A nanobody against a Microbacteriaceae antibiotic biosynthesis monooxygenase

The starting design is a 120-residue nanobody that lays its CDR3 along a strand of the target, an antibiotic biosynthesis monooxygenase from Microbacteriaceae, and rests its framework against a neighbouring helical surface. None of these binders was made or assayed; all structures and outcomes are computed.

Target sequence: MFLTIARYTISAGNERTVLELVSELEAASREEEGCISFDAYLKTGDAQQLVLLERYESAAAFETHRASPHFERLVLGRIVPLLAARTVESFTLPEV

Starting design: EVQLVESGGGVVQPGGSLRLSCAASGFTDIKDGMYWYRQAAGIERELIARILGDGDTGYVDSVKGRFTISRDNSENTMYLQMNSLRAEDTGLYYCAKEKLYGPFLYGPIWGQGTLVTVSS

Here is the predicted structure of the unmutated complex.
Amino acid sequence: MFLTIARYTISAGNERTVLELVSELEAASREEEGCISFDAYLKTGDAQQLVLLERYESAAAFETHRASPHFERLVLGRIVPLLAARTVESFTLPEV
Amino acid sequence: EVQLVESGGGVVQPGGSLRLSCAASGFTDIKDGMYWYRQAAGIERELIARILGDGDTGYVDSVKGRFTISRDNSENTMYLQMNSLRAEDTGLYYCAKEKLYGPFLYGPIWGQGTLVTVSS
């Protein structure tokens, strides 16, 4: 299983817009065959800090997600320009 | 530290061509995606083209067929060939690159921008 943690710092004034775009991203991403889960969370007490918890079947499934039309349209095309900062941590989890 | 410097902007008439360059220094990994964005006055930056580490390219509809993104690994430089330029293409053109640092991917990081003016 491949886990990613994306952390967005939303530029001031764009919080609602980014949340709406992320909701659309969640819906599209959950339809990918290799996406196990995709959930976004706001930091308690800070509406500019958003965390996305994403689980994929494999690193290859994550690369498929990054190459998708919805990633290009939503993340690269709309969300990134509204962020002050973005990080993504990636982890390959061992099979139990 | 990765730094990006754009060049090749200028003034051109409608229907003309320009070739933009994005020189990357402090290069650590060619597998990261690289991007061209543009920003017209009063508008947010918009993605126009991308090239992934495997060489896969993508374009937004407004530039498809007119613009070509490419990369020269020997020069550590990304290019944007812009043909059939229109007044609506006027703006600041930014290159952007994601930075890989251990298990973290940051960014994108941005260049300073190069101005393209399409005017009669």
């Amino acid at each position: 299983m491949f886990l990613t943690i994306a952390r967005y710092t939303i530029s001031a004034g764009n919080e609602r817009t980014v949340l709406e775009l992320v909701s659309e991203l969640e819906a599209a991403s959950r339809e990918e065959e290799g996406c196990i889960s995709f959930d976004a969370y706001l930091k308690t007490g800070d509406a500019q800090q958003l965390v996305l918890l994403e689980r994929y079947e494999s690193a290859a499934a994550f690369e498929t997600h990054r190459a998708s039309p919805h990633f290009e349209r939503l993340v690269l095309g709309r969300i990134v320009p509204l962020l002050a900062a973005r990080t993504v941590e990636s982890f390959t989890l061992p099979e139990v | 530290e990765v730094q990006l410097v754009e060049s090749g902007g200028g003034v051109v008439q409608p229907g003309g061509s320009l070739r933009l360059s994005c020189a990357a220094s402090g290069f650590t990994d060619i597998k990261d995606g690289m991007y061209w964005y543009r920003q017209a006055a009063g508008i947010e930056r918009e993605l126009i083209a991308r090239i992934l580490g495997d060489g896969d390219t993508g374009y937004v509809d407004s530039v498809k067929g007119r613009f070509t993104i490419s990369r020269d690994n020997s020069e550590n430089t990304m290019y944007l060939q812009m043909n059939s330029l229109r007044a609506e293409d006027t703006g600041l053109y930014y290159c952007a690159k994601e930075k890989l640092y251990g298990p973290f991917l940051y960014g994108p990081i941005w260049g300073q921008g190069t101005l393209v003016t399409v005017s009669s």

Numbering runs sequentially along each chain, without an antibody scheme. In the binder's CDR3, P103, L105 and G107 form backbone hydrogen bonds with target S90, V88 and R86, respectively, while E98 makes salt bridges to target R66 and R86. Binder Y35, Y37 and L47 gather around target L76, and binder P108 and W110 cover target V80. Each trial mutates the incumbent, the best binder so far.

1. R50N+F104L changes CDR2 and CDR3 together. R50 forms a salt bridge with target E72 and hydrogen bonds to the backbone of target R66 and A67; F104 lies against target E89. The modelled interaction gets much weaker, and the variant has no reliable placement. Asparagine lacks arginine's charge and reach, a plausible cause, though the leucine may contribute.

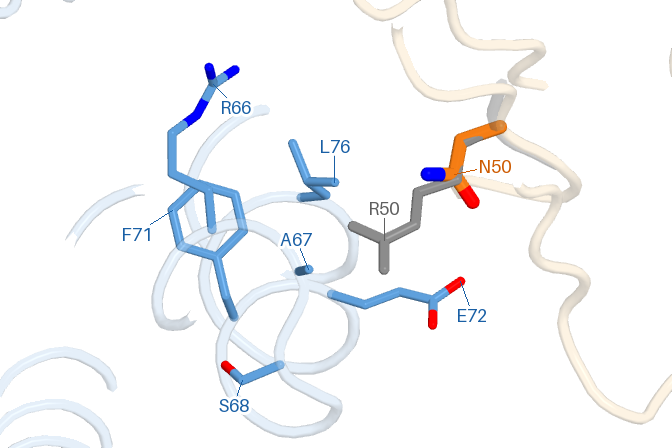
R50N overlaid on the earlier pose near target R66, A67, S68, F71, E72 and L76, with the old side chain gray, the new one orange and target residues blue. Here and below, any dashes link polar atoms that lie close in one sampled model; some don't hold up in repeat predictions, and the text doesn't count them.

2. Y35M+Y106W replaces the CDR1 tyrosine resting on target L76 and the CDR3 tyrosine resting on target T87. The result is a weaker modelled interaction, with a pose too uncertain to read. Methionine gives up a flat ring and tryptophan needs more room, so either could disturb the fit.

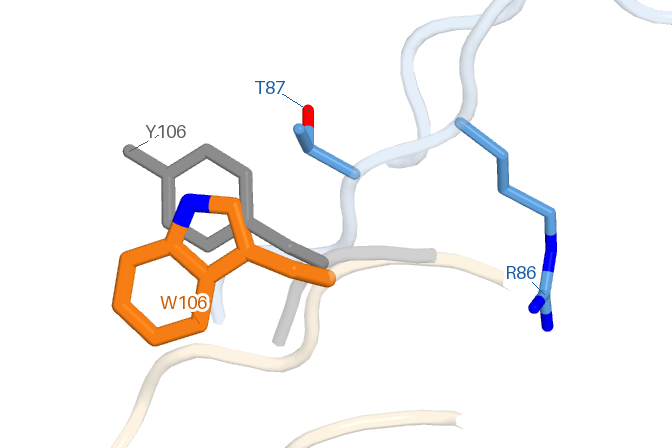
Y106W beside target R86 and T87.

3. F104I exchanges the CDR3 ring that leans on target E89 for a branched aliphatic side chain. The modelled interaction gets stronger, and this variant becomes the incumbent. I104 keeps that contact and also reaches target T87. Beta-branched residues favor extended backbones, so isoleucine probably suits the strand pairing as well as the surface between these two side chains.

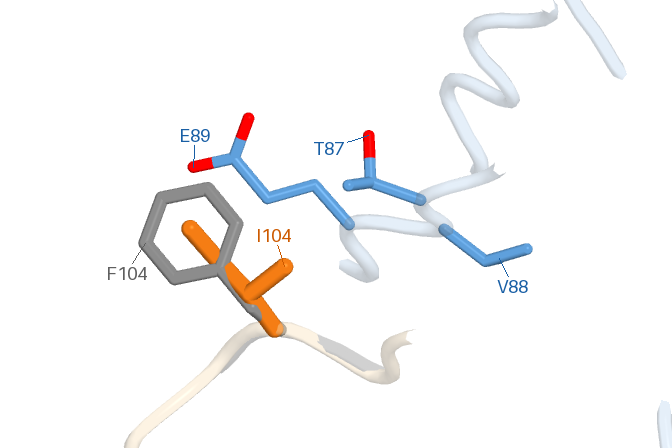
F104I with target T87, V88 and E89.

4. G33A+Y35F+P103G spans CDR1 and CDR3. G33 has no persistent target contact, Y35 sits against target L76, and P103, in this incumbent, only grazes target V88, E89 and S90. Together the mutations strengthen the modelled interaction, and all are carried forward. A33 makes no lasting contact, F35 still covers target L76, and G103 just brushes target V88, while binder R50 loses its hydrogen bond to target A67. These contacts do not explain the gain or single out a mutation.

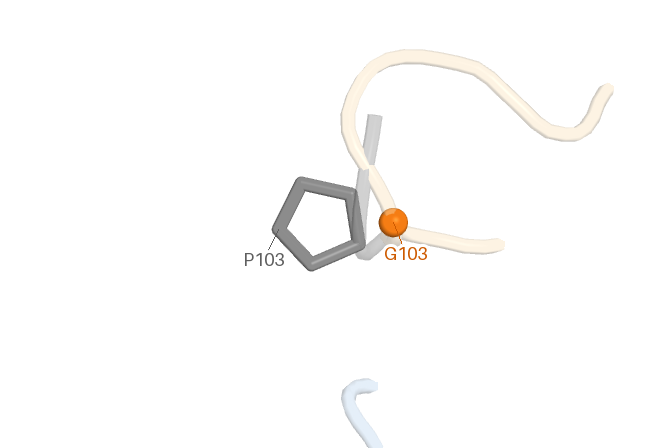
P103G, with no target residue near enough to draw.

5. Y59T+G103I alters two peripheral residues: Y59 in CDR2 skims target E72, and G103 skims target V88. The modelled interaction becomes much weaker. T59 has no steady partner, and although I103 gains a backbone hydrogen bond with target S90 and contact with target F91, binder I104 comes off target T87. The new contacts may cost the loop its fit elsewhere, or the missing tyrosine may matter.

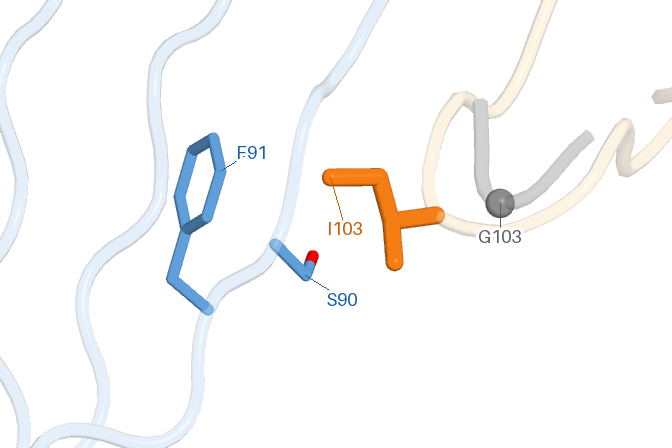
G103I next to target S90 and F91.

6. P108M replaces the CDR3 proline that sits on target V80. This mutation alone greatly weakens the modelled interaction and leaves no dependable pose. Methionine is also hydrophobic, so the likely loss is proline's compact shape or its restraint on the backbone.

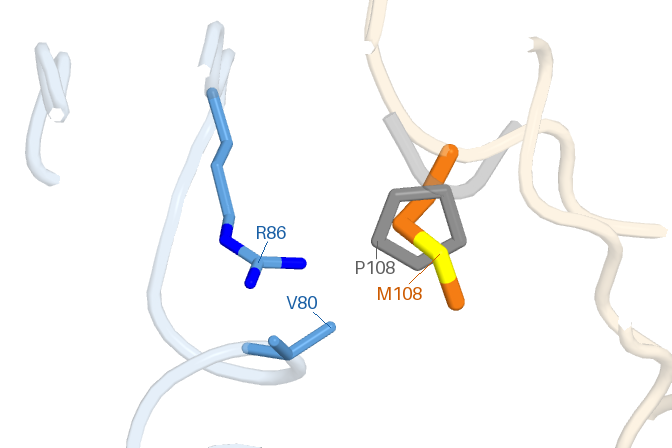
P108M near target V80 and R86.

7. R50L+G103L puts leucine in place of both the arginine paired with target E72 and the glycine grazing target V88. A much weaker modelled interaction follows, and the binder cannot be placed with confidence. As in trial 1, the side chain needed for the salt bridge is gone, but again a second mutation clouds the attribution.

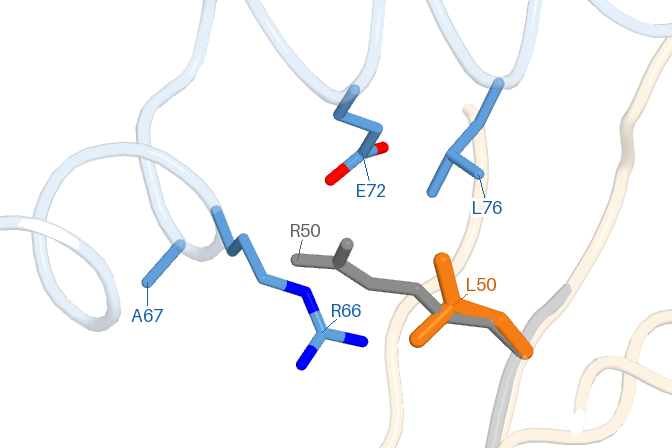
R50L superimposed on the earlier pose, with target R66, A67, E72 and L76.

8. Y106D swaps the ring lying on target T87 for a short acidic side chain. The modelled interaction gets far weaker, with no trustworthy pose. Having target R86 nearby is evidently not enough to favor an acid here; the position probably needs the broad packing surface of the ring.

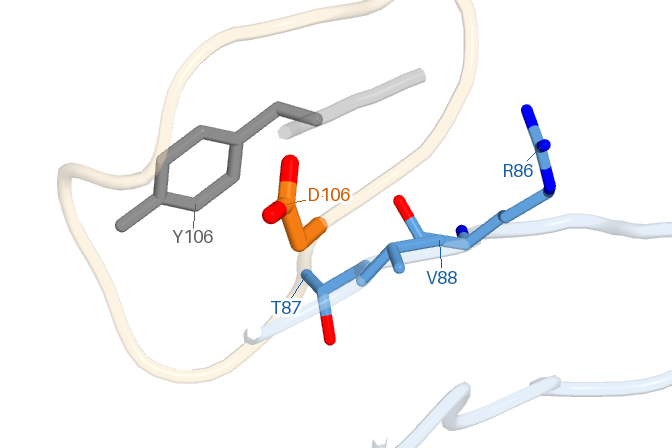
Y106D laid onto the earlier pose beside target R86, T87 and V88.

9. Y59W+Y106F+G107P changes a glancing contact with target E72, the ring on target T87 and the glycine hydrogen-bonded to target R86. The modelled interaction weakens sharply, and the new contacts cannot be assigned. Proline is the natural suspect, since it has no amide hydrogen for strand pairing, although the aromatic swaps are not cleared.

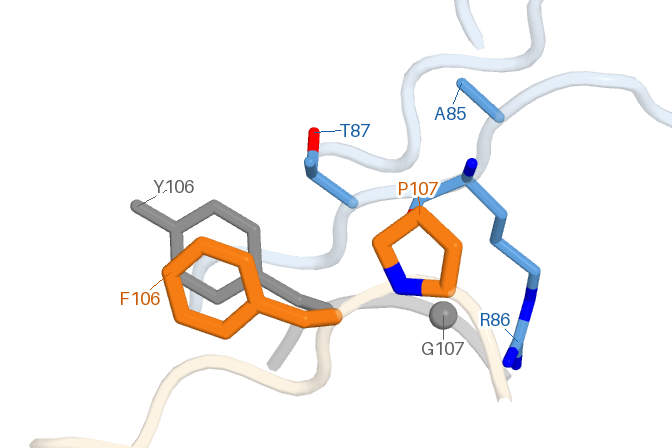
G107P and Y106F with target A85, R86 and T87.

10. G103I+P108T places beta-branched residues at both ends of the paired CDR3 segment, where G103 lightly touches target V88 and P108 covers target V80. The modelled interaction is far weaker, and the pose is unresolved. This fits trial 6 in suggesting that the proline matters, but G103I also featured in the loss in trial 5.

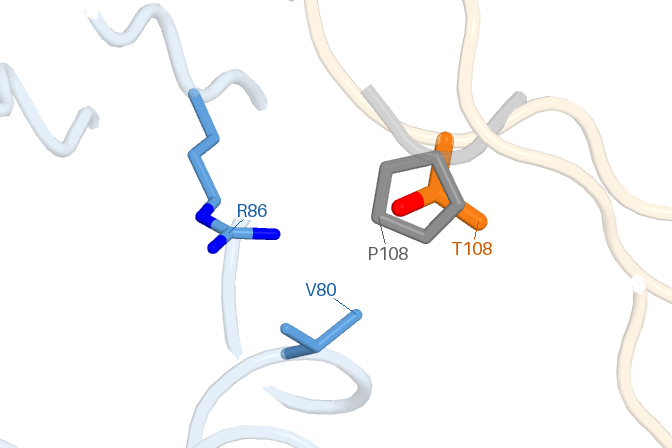
P108T beside target V80 and R86.

11. E98D+G103A+L105G stays within CDR3. E98 bridges target R66 and R86, G103 brushes target V88, and L105 holds that same valine through both backbone and side chain. Here the modelled interaction gets much weaker, without a credible pose. Aspartate may be too short to reach both arginines, and glycine at 105 would remove packing and loosen the strand.

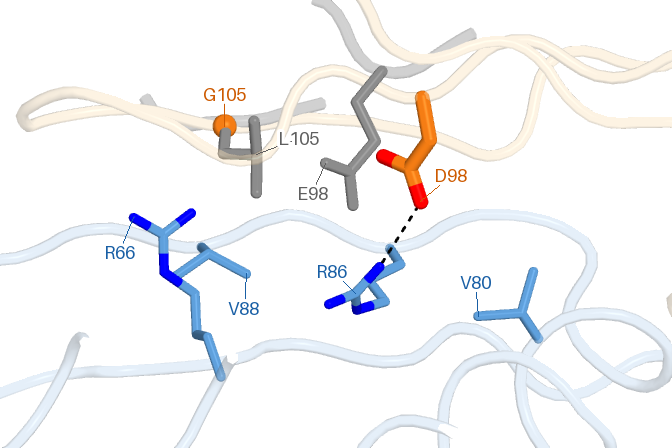
L105G and E98D among target R66, V80, R86 and V88.

12. G103I+L105M+G107K replaces the glycine near target V88, the leucine paired with that valine and the glycine bonded to target R86. The combination makes the modelled interaction much weaker and its geometry uncertain. Lysine would bring bulk and positive charge close to target R66 and R86, which is one plausible cause among the three mutations.

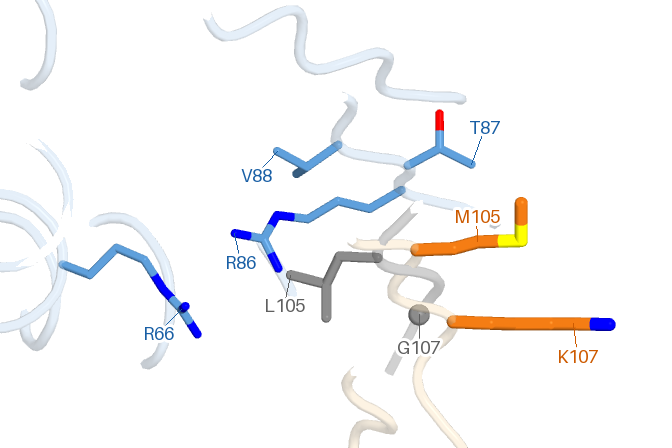
L105M and G107K with target R66, R86, T87 and V88.

13. L105Q+Y106M changes the adjacent residues that lie on target V88 and T87. The modelled interaction comes out far weaker, and no pose can be trusted. Both new residues can still make backbone hydrogen bonds, which points toward the side chains: a polar amide should suit valine poorly, and methionine lacks tyrosine's flat face.

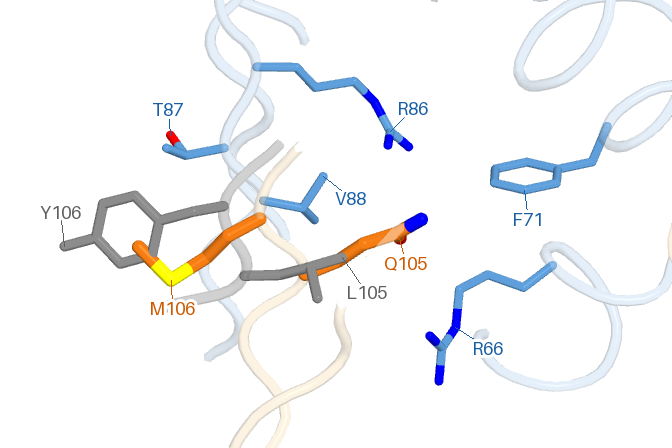
L105Q and Y106M near target R66, F71, R86, T87 and V88.

14. K99V+L100T alters two CDR3 residues that have no sustained contact with the target. The modelled interaction gets stronger, and both mutations join the incumbent. Neither V99 nor T100 engages the target steadily, so the contacts offer no explanation. Their beta-branched side chains might help set the loop's shape, but that is conjecture.

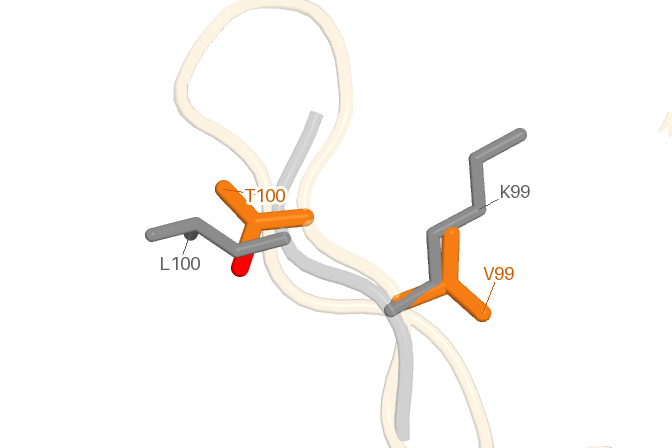
K99V and L100T, with no target residue within drawing range.

15. Y59G+I104P+Y106F replaces the tyrosine skimming target E72, the isoleucine spanning target T87 and E89, and the tyrosine on target T87. The modelled interaction weakens greatly, leaving the binder's placement in doubt. Proline could distort the paired strand, and glycine could loosen CDR2. Y106F also appeared in trial 9, but it is never tried alone, so the hydroxyl's value is unknown.

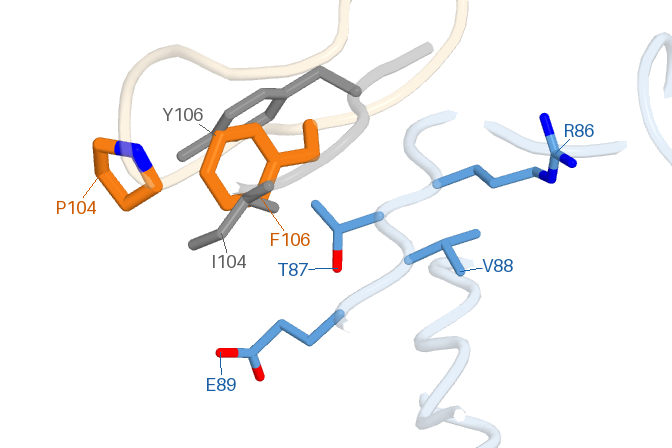
Y106F and I104P overlaid on the earlier pose, with target R86, T87, V88 and E89.

16. G103L+I104T+P108A changes the light touch on target V88, the packing across target T87 and E89, and the proline on target V80. The modelled interaction gets weaker. L103 adds a backbone hydrogen bond with target S90 and T104 retains both partners, but A108 hardly reaches target V80. Binder W110 also loses that valine, and G107 loses a hydrogen bond to target R86. The gain at one end of the segment seems not to repay the loosening at the other.

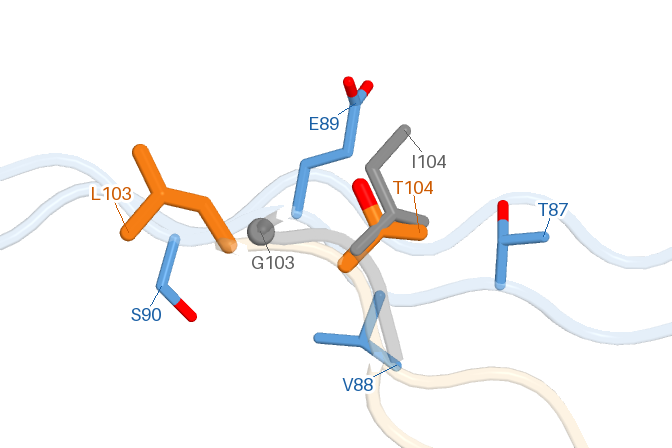
I104T and G103L alongside target T87, V88, E89 and S90.

The best design overall is the incumbent from trial 14, which carries G33A+Y35F+K99V+L100T+P103G+F104I. Its modelled interaction is much stronger than that of the starting design, and its interface is predicted with confidence.

Final design: EVQLVESGGGVVQPGGSLRLSCAASGFTDIKDAMFWYRQAAGIERELIARILGDGDTGYVDSVKGRFTISRDNSENTMYLQMNSLRAEDTGLYYCAKEVTYGGILYGPIWGQGTLVTVSS

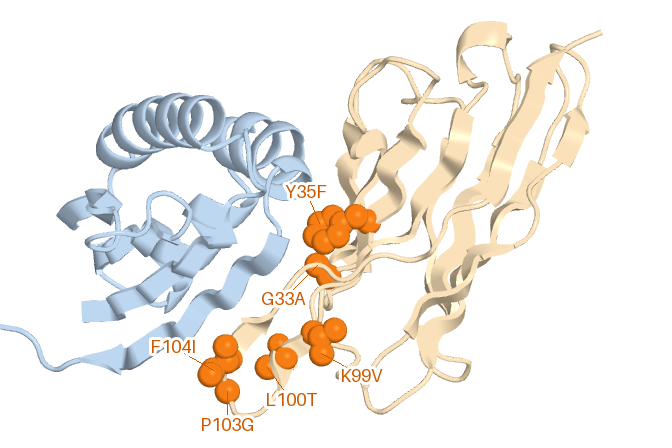
The final complex, with the target pale blue, the binder pale orange and the side chains that differ from the start as orange spheres.

Against this target, the predictions favor an extended CDR3 whose L105 and G107 pair with the backbone of target V88 and R86. Around that pairing they prefer isoleucine to phenylalanine at binder position 104, tyrosine to aspartate at 106, and proline to methionine at 108, each supported by a single mutation. Leucine at 105 and glycine at 107 also appear preferred, though that evidence comes from combined mutations.

On the helical surface, the best model surrounds target L76 with binder F35, Y37 and L47 and covers target V80 with P108 and W110. Long charged side chains complete it, with binder R50 reaching target E72 and binder E98 reaching target R66 and R86. A33, V99, T100 and G103 belong to the favored binder despite little or no target contact, and their separate contributions are unresolved.

The predictions argue against shortening or neutralizing the salt-bridging residues, putting proline or new charge into binder positions 104 to 107, and enlarging 103 to reach target S90. They favor keeping the packing on target V80, T87 and V88 intact over adding contacts at the edge of the site.